User: The target is a cyclase family protein from Actinomycetes.

Target sequence: MDRTADLPAVVVRVTGTGQRGIDAGVLAALQVRGAAVLLHTGDDARFGSPAYAEGAHFLTRAAASWLVSQEAALLGIDAVNIDDIADAERPAHSLLLGAGIPVVEHLTGLGQLPLSGARFTAVPLRIEGLGTIPVRAFARLPG

Starting minibinder: QEIELQGLIEDPDNAELKAELRARKPTPEEKAEQKRKIIEEYREAGLPLPSEYVIDQWVETINQ

Predicted complex (target, then binder):
Amino acid sequence: MDRTADLPAVVVRVTGTGQRGIDAGVLAALQVRGAAVLLHTGDDARFGSPAYAEGAHFLTRAAASWLVSQEAALLGIDAVNIDDIADAERPAHSLLLGAGIPVVEHLTGLGQLPLSGARFTAVPLRIEGLGTIPVRAFARLPG
Amino acid sequence: QEIELQGLIEDPDNAELKAELRARKPTPEEKAEQKRKIIEEYREAGLPLPSEYVIDQWVETINQ
């Protein structure tokens, strides 16, 4: 079974906040073991424009560390980058990928998903020679 | 009912290739080839093609 297919989806809504960093406190009440944790920031409203990266949300080091400790299966975000683009150390990438957790960026449409109950699938396109790959990502709604 | 979400995936299994690509820094010709491959694969799969601006942005992200 592909470890990025048919995962229980947990949507974390952080739309409308002024805080760019998504910290562990936002996640602490969630049960994320084995789930695709999908960060709904609303940044995708600017998808396909230069404004997409301006003031972009990102996952903090503490939040990434927490997700690793809780054994999330996949981390997704509807923003340009899971890390702050100004942070050359890329702590969220390092922690998640080092723990075997794939990262999906540039998601769109997370506002259409319920907070829980949907099933998330990401199927990479068949493009050789790339380390980061466009993916066919979709969610199957409950019922 | 399925909701299309789009995205770019970075998989732990590709970490070594990703590191190699970041270190090498592709030429403009290599970026153009990556763009053509993305467009071709979307068309082959019958998927709606993202805008050229999005695809250019993806090529930059892929090489970081």

Advisor: Every structure and binding outcome here is computed, not measured.

User: The first round changes the binder's isoleucine 9 to valine, leucine 17 to tyrosine and tyrosine 53 to tryptophan. The originals touch the target's Val104, Leu130 and Gly48, respectively. Is binding tightened or loosened?

Advisor: Loosened, the prediction says. No reliable pose emerges to explain why, and the starting design remains the template.

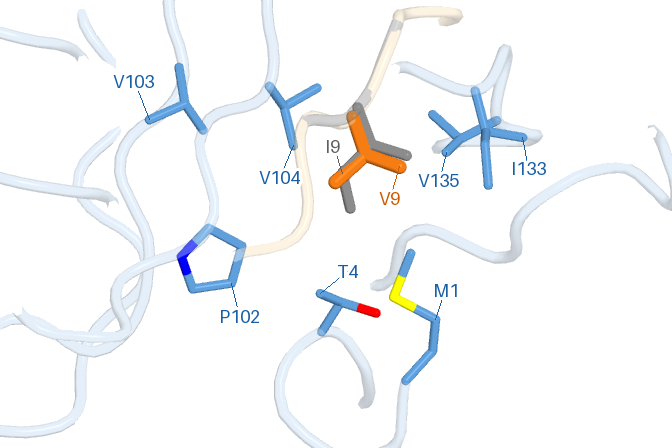
Isoleucine 9 to valine is shown near Val104, with the old side chain gray, the new orange and target residues blue. Throughout, dashed lines are the polar contacts of just the one model drawn; the discussion ignores those that don't recur across predictions.

User: Next come leucine 5 to glutamine, leucine 8 to aspartate and glutamine 34 to methionine. The originals pack against target Phe120, Pro134 and Leu130, respectively. Does binding drop?

Advisor: Yes, predicted binding drops sharply, with no dependable pose. Polar replacements for the leucines probably suit those greasy surfaces poorly.

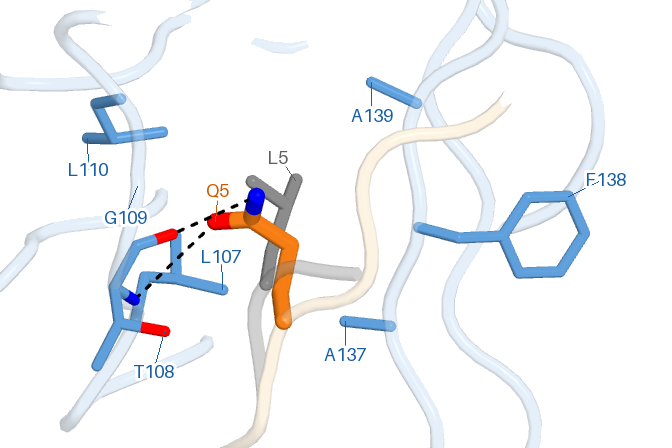
Leucine 5 to glutamine appears beside target Leu110 and Phe138.

User: Consider glutamate 2 to arginine, leucine 8 to histidine and aspartate 13 to lysine. The acids pair with target Arg136, Arg140 and Arg3; Leu8 touches His106. What is the expected affinity change?

Advisor: A decrease. The pose is uncertain, but the reversed charges may repel those arginines.

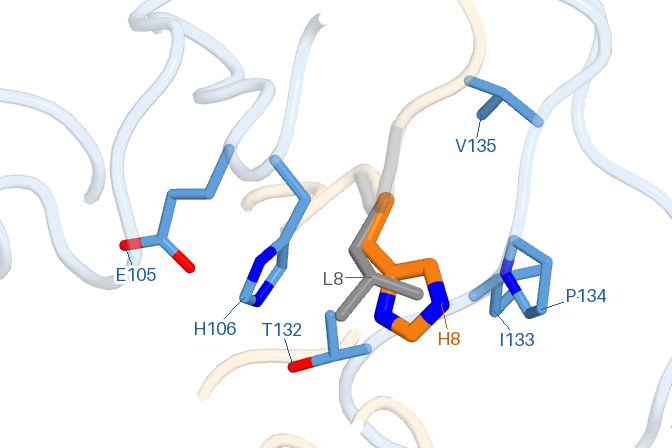
Leucine 8 to histidine appears beside target His106 and Pro134.

User: Take leucine 47 to methionine and tryptophan 58 to glutamine. Leu47 touches target Arg136; Trp58 meets Phe47, His106 and Pro134. Gain, loss or wash?

Advisor: A predicted loss, without a trustworthy pose. Glutamine may cover those target rings poorly.

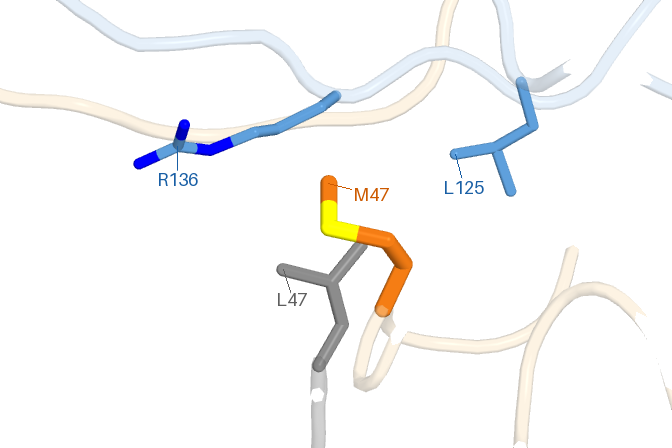
Leucine 47 to methionine, overlaid on the template's pose, appears near target Leu125 and Arg136.

User: Now isoleucine 9 to tyrosine, glutamate 41 to alanine and tyrosine 42 to phenylalanine. Ile9 packs among target Pro102, Val104 and Val135, Glu41 along Leu125 to Ile127, and Tyr42 against Leu125. Tighter or looser?

Advisor: Seemingly neither in the model, so the template stands. Tyr9 trades target Val104 for Thr4, Ala41 loses Arg126 and Phe42 adds Pro134, changes that may cancel.

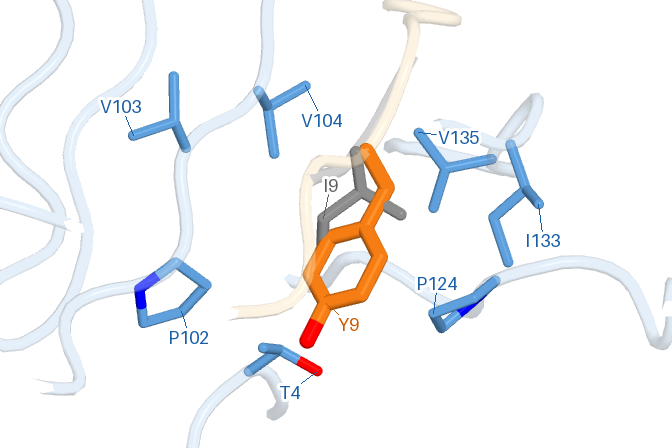
Isoleucine 9 to tyrosine appears among target Thr4, Pro102 and Val135.

User: Judge leucine 8 to lysine, glutamate 10 to aspartate and aspartate 13 to glutamate. The originals contact target Pro134, Leu97 and Arg3, respectively. Does binding drop?

Advisor: Yes, it is predicted to drop. The pose is unresolved, though a charge at Leu8's packed site is a plausible cause.

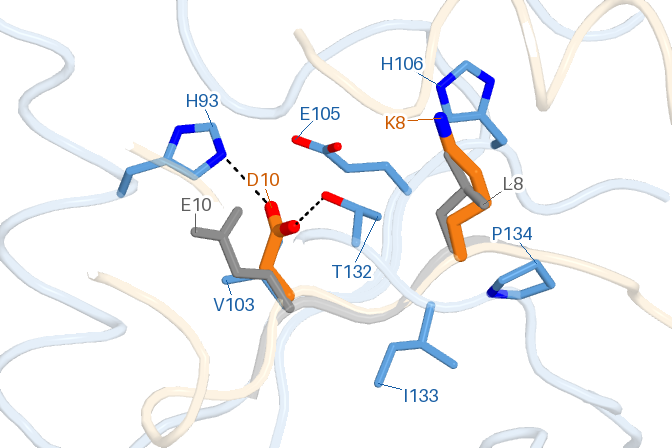
Leucine 8 to lysine and glutamate 10 to aspartate appear near target Glu105 and His106.

User: Try alanine 45 to glutamate and tryptophan 58 to tyrosine. Ala45 has no steady contact; Trp58 packs among the target rings and hydrogen-bonds to His106. What affinity change is expected?

Advisor: An increase, making this the template. Tyr58 keeps packing against target His106 and Pro134, while Glu45 grazes Arg126. Binder Leu5, Leu8 and Ile9 gain contacts, suggesting a snugger fit, though neither substitution alone earns the credit.

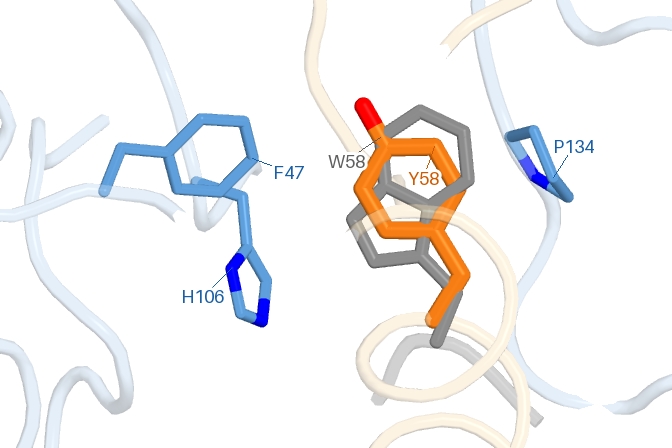
Tryptophan 58 to tyrosine appears beside target Phe47, His106 and Pro134.

User: Next are leucine 5 to phenylalanine, lysine 18 to leucine and tyrosine 58 to tryptophan. Leu5 nestles against target Phe120, Lys18 hydrogen-bonds to Thr132, and Tyr58 touches His106. Gain, loss or wash?

Advisor: A modelled loss. Phe5 reaches more target residues but loses its hydrogen bonds to Thr108; Leu18 loses Thr132 and Trp58 loses His106. Extra bulk may disturb the fit.

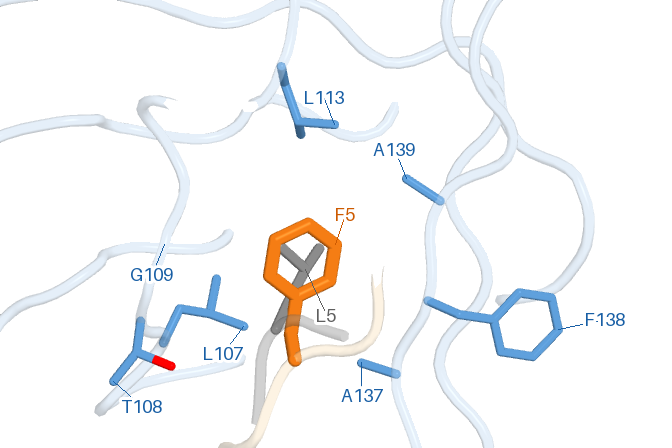
Leucine 5 to phenylalanine appears beside target Thr108 and Phe138.

User: Consider isoleucine 9 to phenylalanine, valine 54 to histidine and tyrosine 58 to glutamate. The originals touch target Val104, Phe47 and Pro134, respectively. Tightened or loosened?

Advisor: Greatly loosened in the prediction, with no credible pose. Since a ring at 9 was tolerated earlier, the polar replacements are likelier suspects.

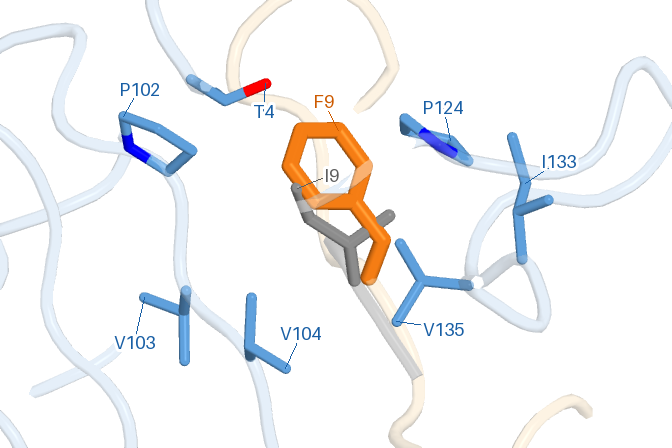
Isoleucine 9 to phenylalanine appears among target Pro102, Val104 and Val135.

User: Judge glutamate 10 to tyrosine, tyrosine 53 to phenylalanine and valine 54 to proline. Glu10 pairs with target Arg90, Tyr53 touches Gly48, and Val54 touches Phe47. Does binding drop?

Advisor: Yes, computed binding drops. Tyr10 adds packing against target His93 but forfeits the salt bridge, and the other two only brush the target. Proline may also distort its helix.

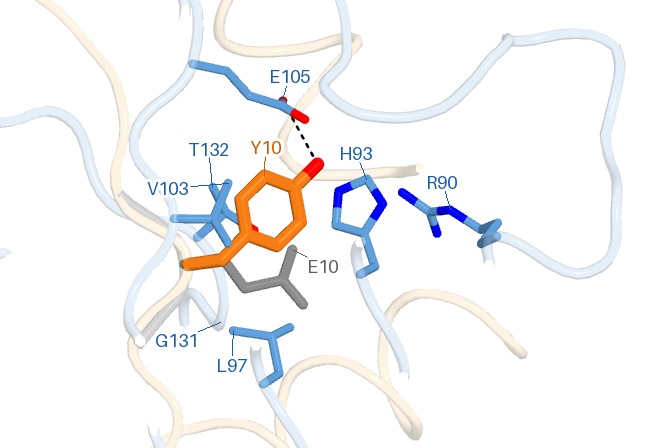
Glutamate 10 to tyrosine appears near target Arg90, His93 and Leu97.

User: Now lysine 18 to asparagine, tyrosine 53 to asparagine and tyrosine 58 to methionine. Lys18 bonds to target Thr132 near Arg90; the tyrosines touch Gly48 and Ser49, and His106 and Pro134. What is the expected affinity change?

Advisor: None to speak of, so the template stays. Asn18 hydrogen-bonds to the target's backbone at Gly131 and Thr132, perhaps offsetting lost packing: Asn53 keeps only Gly48, and Met58 only Pro134.

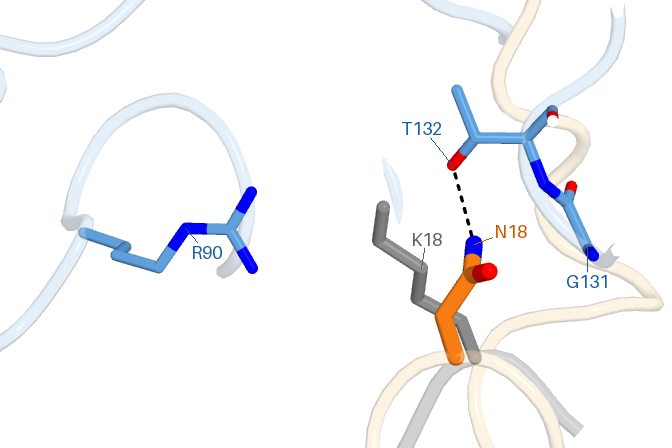
Lysine 18 to asparagine appears beside target Arg90, Gly131 and Thr132.

User: Take glutamate 4 to arginine, tyrosine 53 to valine and valine 54 to methionine. Glu4 pairs with target Arg136, Tyr53 touches Gly48, and Val54 touches Phe47. Gain, loss or wash?

Advisor: A predicted gain, and the new template. Val53 and Met54 both pack against target Phe47, and binder Gln57 reaches His106. That packing may outweigh the lost salt bridge, as Arg4 makes little contact.

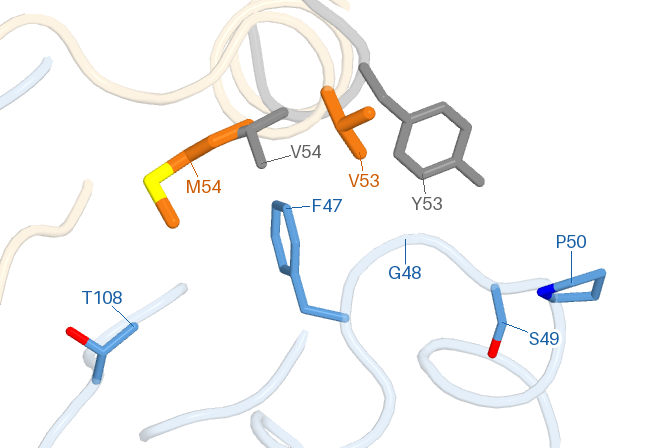
Tyrosine 53 to valine and valine 54 to methionine appear near target Phe47 and Gly48.

User: Try glutamate 2 to valine, glutamate 41 to tyrosine and leucine 47 to valine. The glutamates pair with target Arg140 and Arg126; Leu47 touches Arg136. Tighter or looser?

Advisor: Much looser in the model. Val47 keeps its contact, but both salt bridges vanish. Binder Ile38 also leaves target Ile127, though the contacts don't single out a cause.

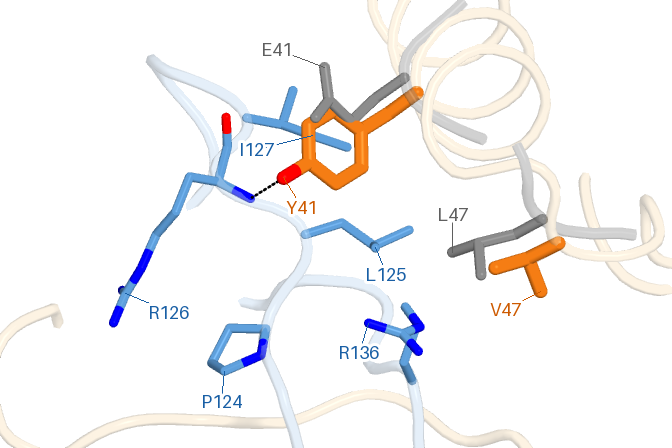
Glutamate 41 to tyrosine and leucine 47 to valine appear near target Arg126 and Arg136.

User: Judge proline 26 to alanine, glutamate 41 to alanine and threonine 61 to serine. Pro26 has no steady contact, Glu41 pairs with target Arg126, and Thr61 packs against and hydrogen-bonds to His106. Does binding drop?

Advisor: No, predicted binding climbs, and this becomes the template. Ala41 still touches target Leu125 and Ile127, Ser61 keeps the hydrogen bond, and Ala26 stays clear. Binder Asp13 regains its salt bridge to Arg3, which may help; Glu41's seems dispensable.

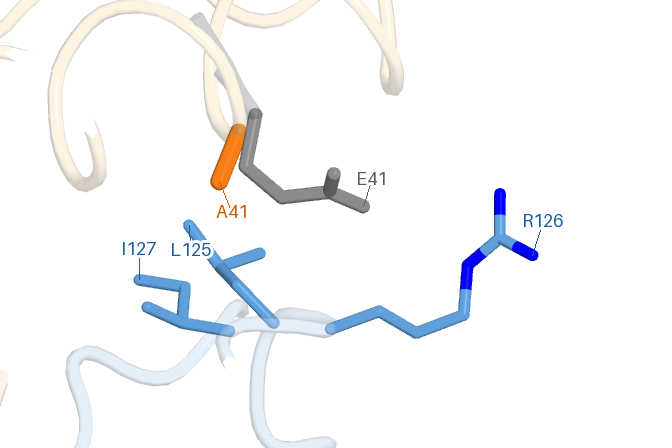
Glutamate 41 to alanine appears beside target Leu125, Arg126 and Ile127.

User: Consider isoleucine 9 to tryptophan, glutamate 10 to asparagine and valine 53 to phenylalanine. The originals contact target Val104, Arg90 and Phe47, respectively. What affinity change is expected?

Advisor: A large decrease. Trp9 reaches target Ala122 and Asn10 bonds to Glu105, but Phe53 leaves Phe47 for Gly48. Salt bridges to Arg90 and Arg3 disappear, probably outweighing the new contacts.

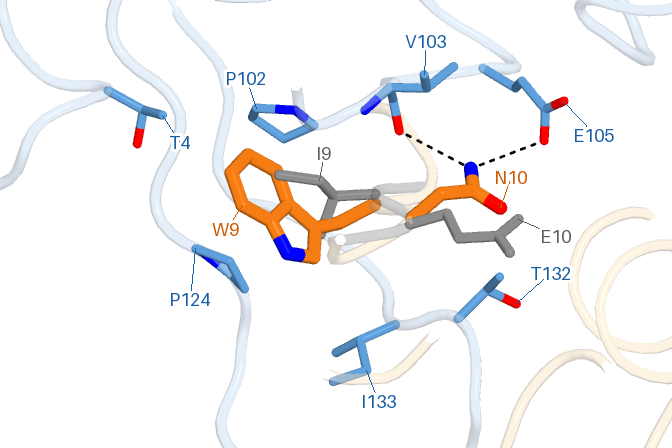
Isoleucine 9 to tryptophan and glutamate 10 to asparagine appear near target Pro102 and Glu105.

User: Take leucine 5 to tyrosine, arginine 22 to tryptophan and tyrosine 58 to asparagine. The originals touch target Phe120, Arg90 and Pro134, respectively. Gain, loss or wash?

Advisor: A heavy predicted loss, with no convincing pose. Tyr5 may crowd its pocket, and Asn58 offers little nonpolar surface.

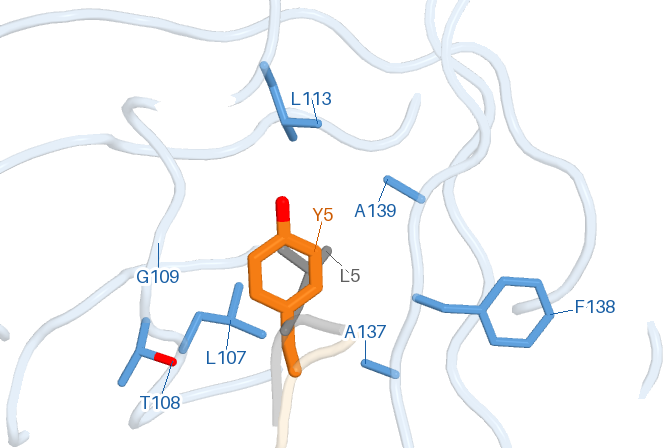
Leucine 5 to tyrosine appears beside target Thr108 and Phe138.

User: Which design comes out best, and what does this target want?

Advisor: Round fourteen's template is predicted to bind far better than the start. It carries Arg4, Ala26, Ala41, Glu45, Val53, Met54, Tyr58 and Ser61.

Its sequence: QEIRLQGLIEDPDNAELKAELRARKATPEEKAEQKRKIIEAYREEGLPLPSEVMIDQYVESINQ

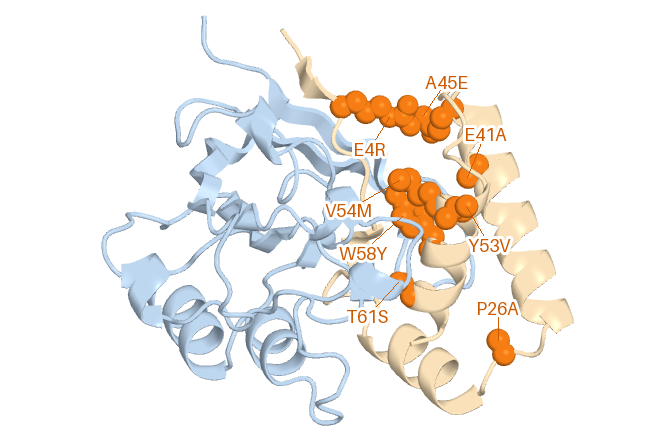
The whole complex shows the target pale blue, the binder pale orange and substituted side chains as orange spheres.

The predictions favor binder residues 1 to 10 pairing backbone to backbone with the target's strands, with Ile3, Leu5, Leu8 and Ile9 supplying nonpolar packing. They favor acids at binder positions 10, 11 and 13, facing target Arg90 and Arg3, and keeping Glu2. In the helices, they favor Val53 and Met54 against target Phe47, Tyr58 against His106 and Pro134, and a small Ala41.

They disfavor polar or aromatic replacements for Leu5, polar or charged ones for Leu8, and glutamine, glutamate or asparagine at 58. Because substitutions always came in groups, each single-position preference remains an inference.